Interviewer: What is the target?

Designer: A VOC domain-containing protein from Streptomyces griseoruber, or possibly one domain of it. The site spans largely hydrophobic strands and neighbouring helices and loops. All structures and binding changes here are computed, not observed.

Interviewer: The target sequence is: MSAPAPRCQNLVLVKENSVFGVRAAALWGYTWCEELAGRSHVVLPEGGTELDLRSVYSATTPRVELVPSIPGTLWQPADSGVHHLGYWSDDVAADSAALVRRGHPCEALGVRPDGTAHWAFHRGPQGPRIELVTRALQPVLERVWAAGGQPS

The starting minibinder, our current lead, is: DEDEESESDLSEEEIAVFQVKIILKHLKYQKKQRKEMEEDDDFSTVEEIYLQGQFEALLELAKNMIKNLRKSKNKKIKKIADQLEDALDEIEE

Is the predicted effect of glutamine in place of Tyr29 and phenylalanine in place of Tyr50 positive, negative, or null?

Designer: Negative. Binder position 29, in helix 2, nearly lets go of target Gln126. In helix 3, Phe50 keeps tyrosine's contacts with target Tyr87, Leu99, Ile130 and Leu132. Either substitution could be responsible.

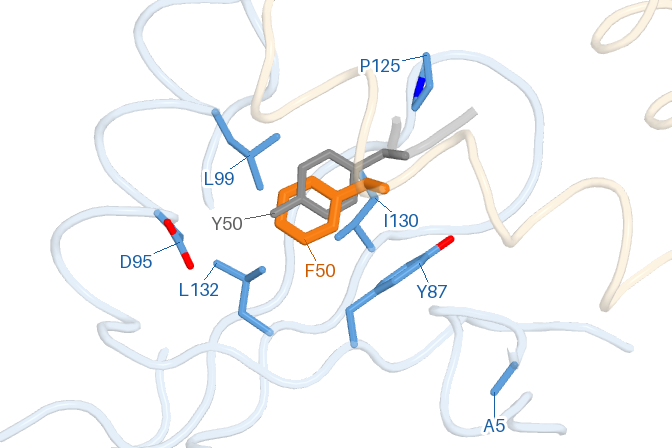
Phenylalanine in place of Tyr50 near target Tyr87 and Leu99, with the old side chain gray, the new orange and target residues blue. Throughout, dashed lines are the polar contacts of just the one model drawn; the discussion ignores those that don't recur across predictions.

Interviewer: Tell me if glutamine in place of Glu47 and isoleucine in place of Gln54 compromise predicted binding.

Designer: Yes, severely; no reliable complex emerges. In the current lead, Glu47 forms a salt bridge with target Arg102, and Gln54 hydrogen-bonds to target Gln126's backbone. Glutamine lacks the charge, and isoleucine's side chain cannot hydrogen-bond.

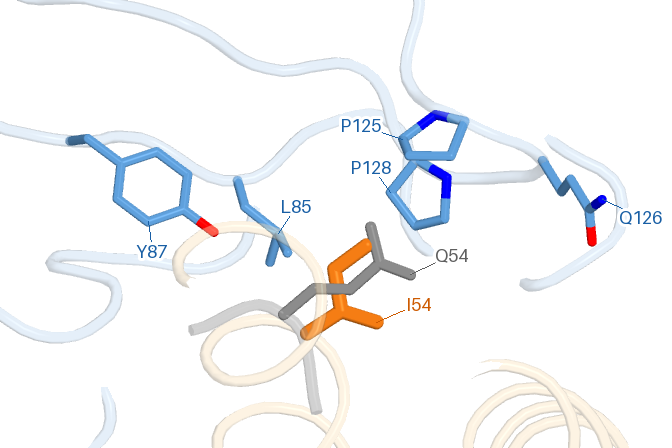
Isoleucine in place of Gln54, with target Leu85, Tyr87 and Gln126.

Interviewer: Are glutamine in place of Glu47 and leucine in place of Glu56 deleterious to modelled binding?

Designer: Yes, deleterious. Gln47 loses the salt bridge and a hydrogen bond to target His104. Binder position 56 hardly reaches the target either way, so I suspect the missing charge at 47.

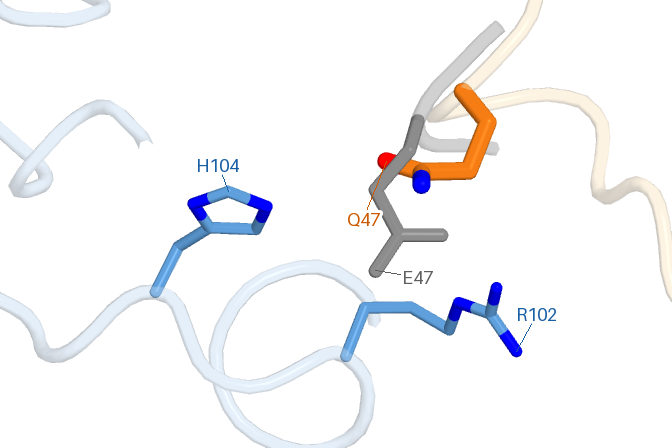
Glutamine in place of Glu47, with target Arg102 and His104.

Interviewer: Is the binder improved by glutamine in place of Glu47 with phenylalanine in place of Tyr50?

Designer: It appears not; predicted binding worsens sharply, leaving no credible placement. Removing a charge and a hydroxyl from adjacent helical turns may undermine one shared anchor.

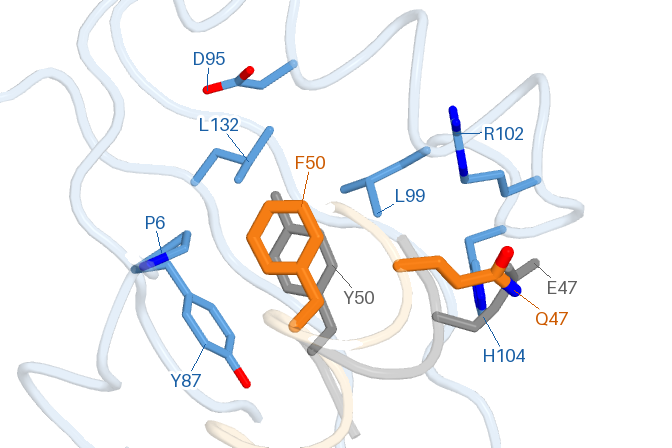
Glutamine in place of Glu47 and phenylalanine in place of Tyr50, with target Tyr87, Arg102 and His104.

Interviewer: What is the predicted effect of methionine in place of Leu61 and arginine in place of Asn68?

Designer: Negative. Further along helix 3, Met61 adds target Trp28 and Val82 to leucine's contact with target Leu11. But Arg68 loses asparagine's hydrogen bond to target Ala26's backbone, and binder Gln54 loses its bond to target Gln126, perhaps outweighing the extra packing.

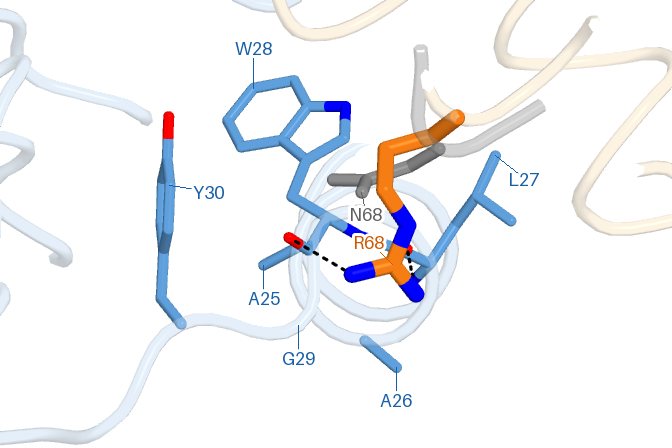
Arginine in place of Asn68, with target Ala26 and Trp28.

Interviewer: Tell me if serine in place of Gly53 and valine in place of Leu58 compromise predicted binding.

Designer: No, it is intact. Ser53 gains a hydrogen bond to target Tyr87, while the shorter Val58 keeps target Val82 but loses Pro128. These may cancel, and the current lead stays.

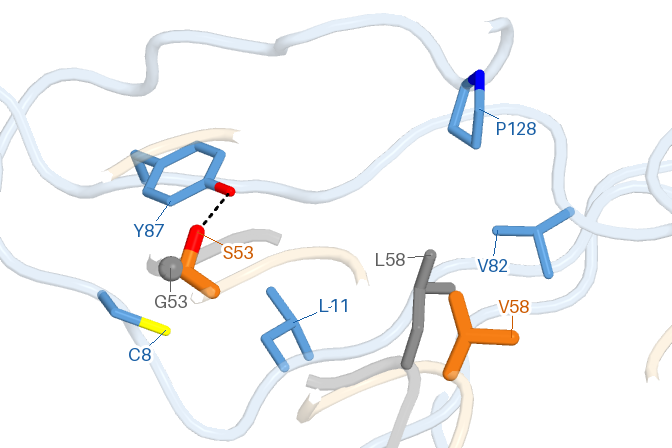
Serine in place of Gly53 and valine in place of Leu58, with target Val82, Tyr87 and Pro128.

Interviewer: Are leucine in place of Gln33 and phenylalanine in place of Leu61 deleterious?

Designer: No, they are predicted to be advantageous, and this mutant becomes the current lead. Where Leu61 met only target Leu11, the ring also reaches Leu13, Leu27, Val64 and Val82. Binder Leu33, previously a glutamine without stable contact, just grazes target Pro125. Filling the hydrophobic patch is the likelier explanation.

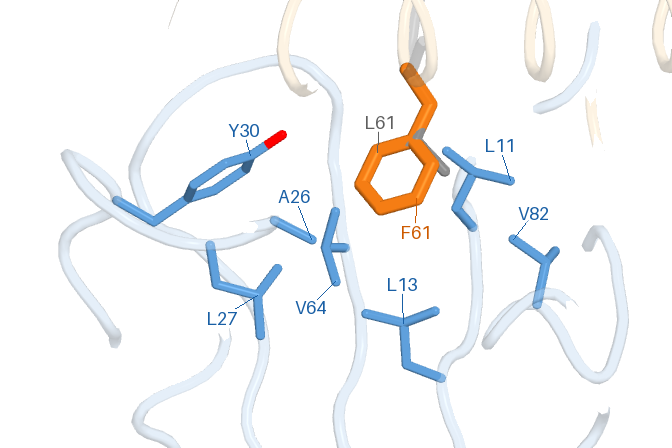
Phenylalanine in place of Leu61, with target Leu11, Leu13, Leu27, Val64 and Val82.

Interviewer: Is that binder improved by glutamate in place of Asn68 and serine in place of Leu69?

Designer: It appears not; modelled binding worsens and the binder shifts. Asn68 was hydrogen-bonding to the target backbone at Ala25 and Trp28. Glutamate's side chain cannot donate such bonds, and merely rests against target Trp28 and Gly29. Binder position 69 contributes little contact in either form.

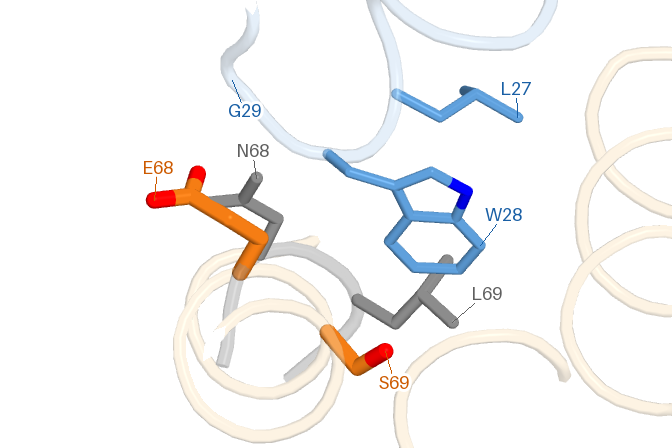
Glutamate in place of Asn68 and serine in place of Leu69 near target Trp28 and Gly29, with the old binder laid onto the new pose.

Interviewer: Is the predicted effect of leucine in place of Phe18 and valine in place of Ile23 positive, negative, or null?

Designer: Negative. Both helix 2 residues only skim the target loop from Asp79 to Val82. With smaller side chains there, binder Gln19 and Ile22 also lose contacts with that loop, suggesting that the bulk helps seat the helix.

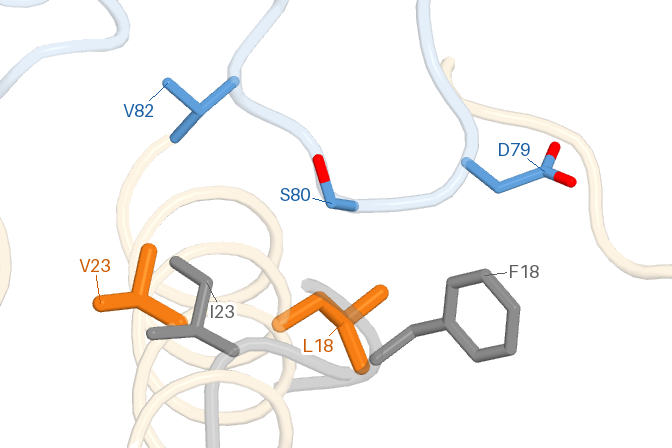
Leucine in place of Phe18 and valine in place of Ile23, with target Asp79, Ser80 and Val82.

Interviewer: Tell me if tyrosine in place of Asp42 and glutamine in place of Asn64 compromise binding.

Designer: No, predicted binding is about the same, so neither is kept. Binder loop position 42 has no lasting target contact before or after. Gln64 still lies against target Tyr30, though without asparagine's hydrogen bond.

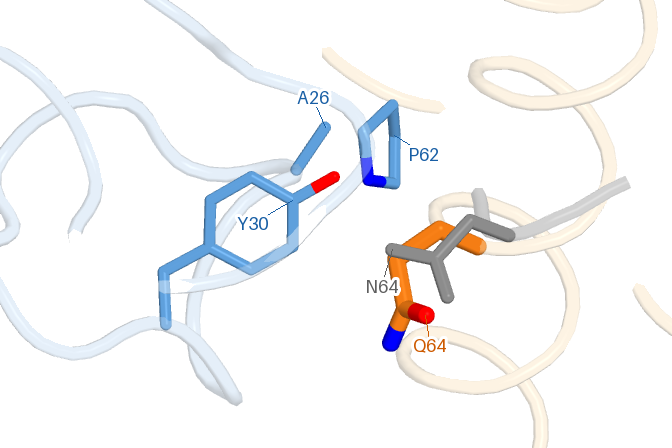
Glutamine in place of Asn64, with target Tyr30 and Pro62.

Interviewer: Are phenylalanine in place of Tyr50 and aspartate in place of Gly53 deleterious?

Designer: Yes, strongly so in the prediction, which finds no dependable binding arrangement. Gly53 sits near target Pro6, Cys8 and Tyr87, where aspartate might bury an unpaired charge. The hydroxyl lost from binder position 50 could also matter.

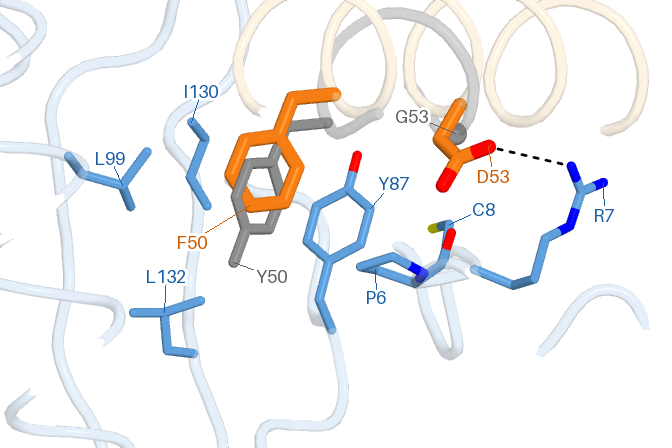
Phenylalanine in place of Tyr50 and aspartate in place of Gly53, with target Pro6, Cys8 and Tyr87.

Interviewer: Is the binder improved by methionine in place of Ala57 and histidine in place of Asn64?

Designer: It appears so in the model, and both enter the current lead. Alanine touched target Cys8 and Leu11; the longer, flexible methionine lies along that strand, adding Gln9 and Asn10. His64 trades a hydrogen bond with target Tyr30 for one to Trp28's backbone, and nestles against Tyr30 and Pro62. Either or both may help.

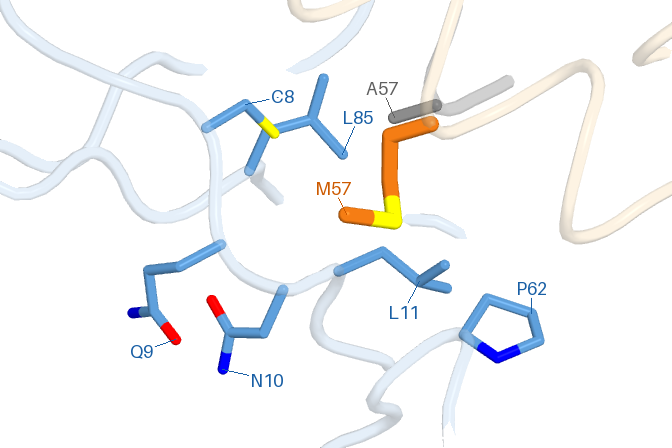
Methionine in place of Ala57, with target Cys8, Gln9, Asn10 and Leu11.

Interviewer: What is the predicted effect of tryptophan in place of Gln19 and alanine in place of Tyr50?

Designer: Negative. Trp19 turns glancing contacts into packing against target Leu13 and Trp28. Ala50 keeps the backbone hydrogen bond with target Tyr87 but loses Pro6, Leu99 and Leu132. Emptying that pocket probably costs more than tryptophan gains.

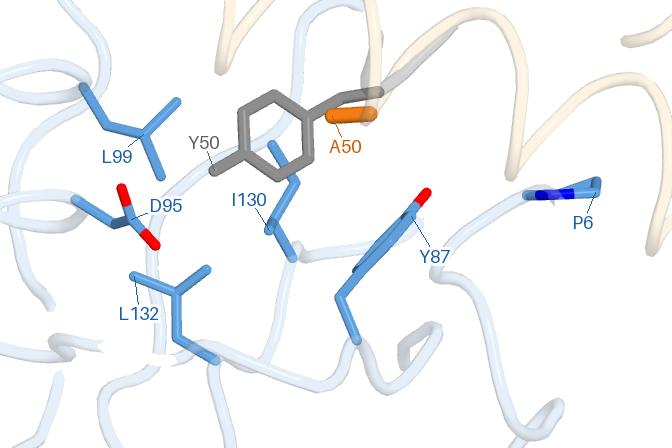
Alanine in place of Tyr50, with target Pro6, Tyr87, Leu99 and Leu132.

Interviewer: Tell me if glycine in place of Ala16 and glutamate in place of Gln54 compromise predicted binding.

Designer: No, it holds level, and the current lead stays. Binder position 16 loses only a faint touch on target Trp28. Glu54, shaped like glutamine, still packs against target Leu85 and Pro128 and hydrogen-bonds to Gln126, though no longer to its backbone.

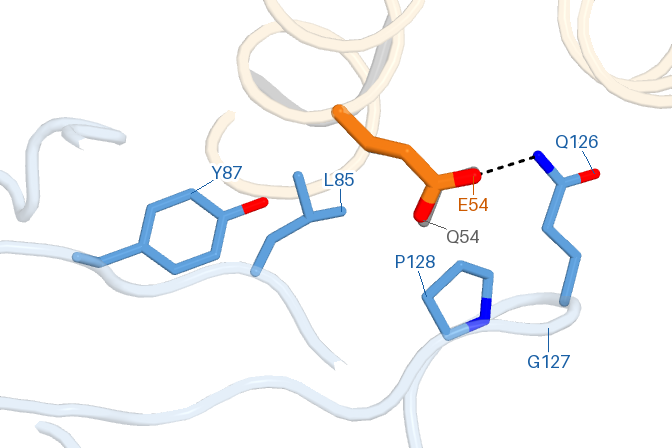
Glutamate in place of Gln54, with target Leu85, Gln126 and Pro128.

Interviewer: Are glutamine in place of Glu47 and isoleucine in place of Leu51 deleterious to modelled binding?

Designer: Yes, deleterious. Ile51 keeps leucine's contact with target Pro125. Gln47 hydrogen-bonds to target His104 and Arg102's backbone, but forfeits the salt bridge, which again suggests that charge matters.

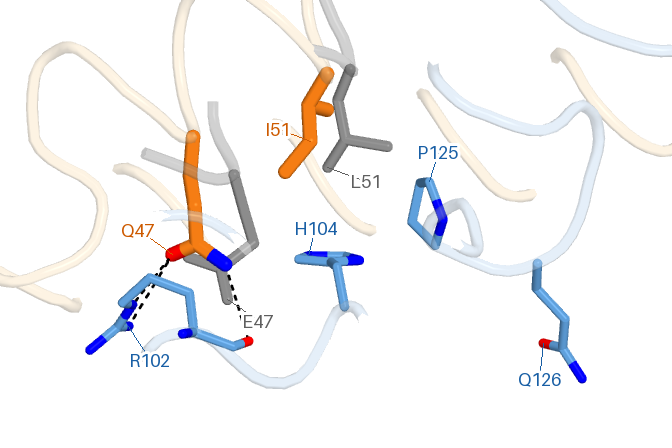
Glutamine in place of Glu47 and isoleucine in place of Leu51, with target Arg102, His104 and Pro125.

Interviewer: Is the binder improved by methionine in place of Leu33 and arginine in place of Phe61?

Designer: It appears not; predicted binding worsens. Met33 loses the contact leucine now makes with target Gln126. Arg61 keeps target Leu11 and hydrogen-bonds to Tyr30, but gives up Trp28 and Val64. A charge probably suits this greasy patch poorly.

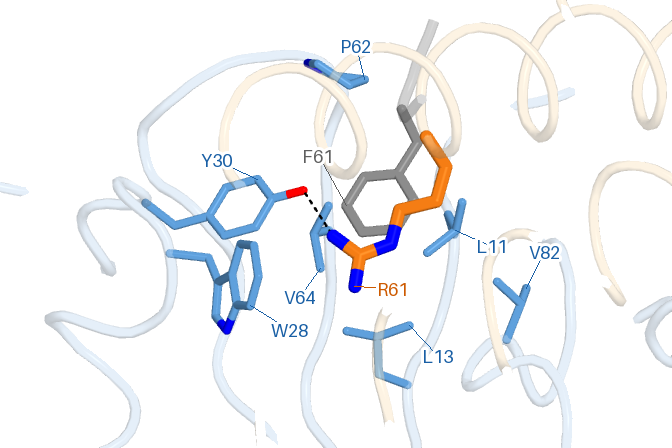
Arginine in place of Phe61, with target Leu11, Trp28, Tyr30 and Val64.

Interviewer: Which design is best overall?

Designer: The one carrying Leu33, Met57, Phe61 and His64, predicted to bind far better than the start, with a confidently modelled interface.

Its sequence is: DEDEESESDLSEEEIAVFQVKIILKHLKYQKKLRKEMEEDDDFSTVEEIYLQGQFEMLLEFAKHMIKNLRKSKNKKIKKIADQLEDALDEIEE

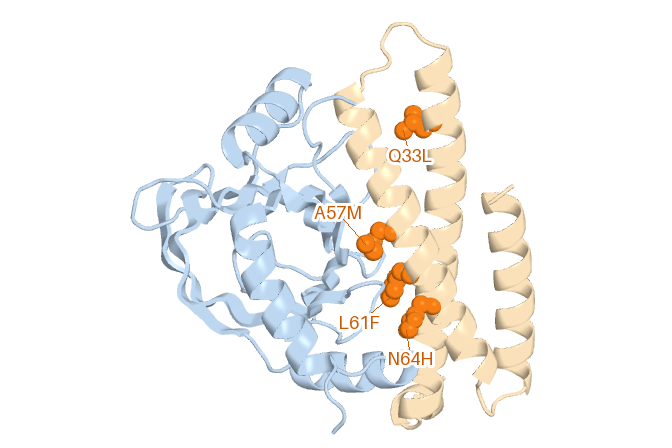
The final complex, with the target pale blue, the binder pale orange and side chains differing from the start as orange spheres.

Interviewer: What does this target want from a binder?

Designer: The substitutions came in pairs, so individual roles are inferred, but the predictions favor an interface carried by helix 3. They favor glutamate at 47 for target Arg102 and His104, tyrosine at 50 among target Tyr87, Leu99, Ile130 and Leu132, and glutamine or glutamate at 54 for target Gln126. Further along, they favor methionine at 57 on the target strand, phenylalanine at 61 against target Leu11, Trp28 and Val64, and hydrogen-bond donors, histidine at 64 and asparagine at 68, near target Trp28. On helix 2, binder His26, Tyr29 and Leu33 meet target Gln126.

The predictions argue against neutralizing binder position 47, stripping the ring or hydroxyl from 50, putting isoleucine at 54, shrinking 18 and 23 together, or adding charge at 53, 61 or 68.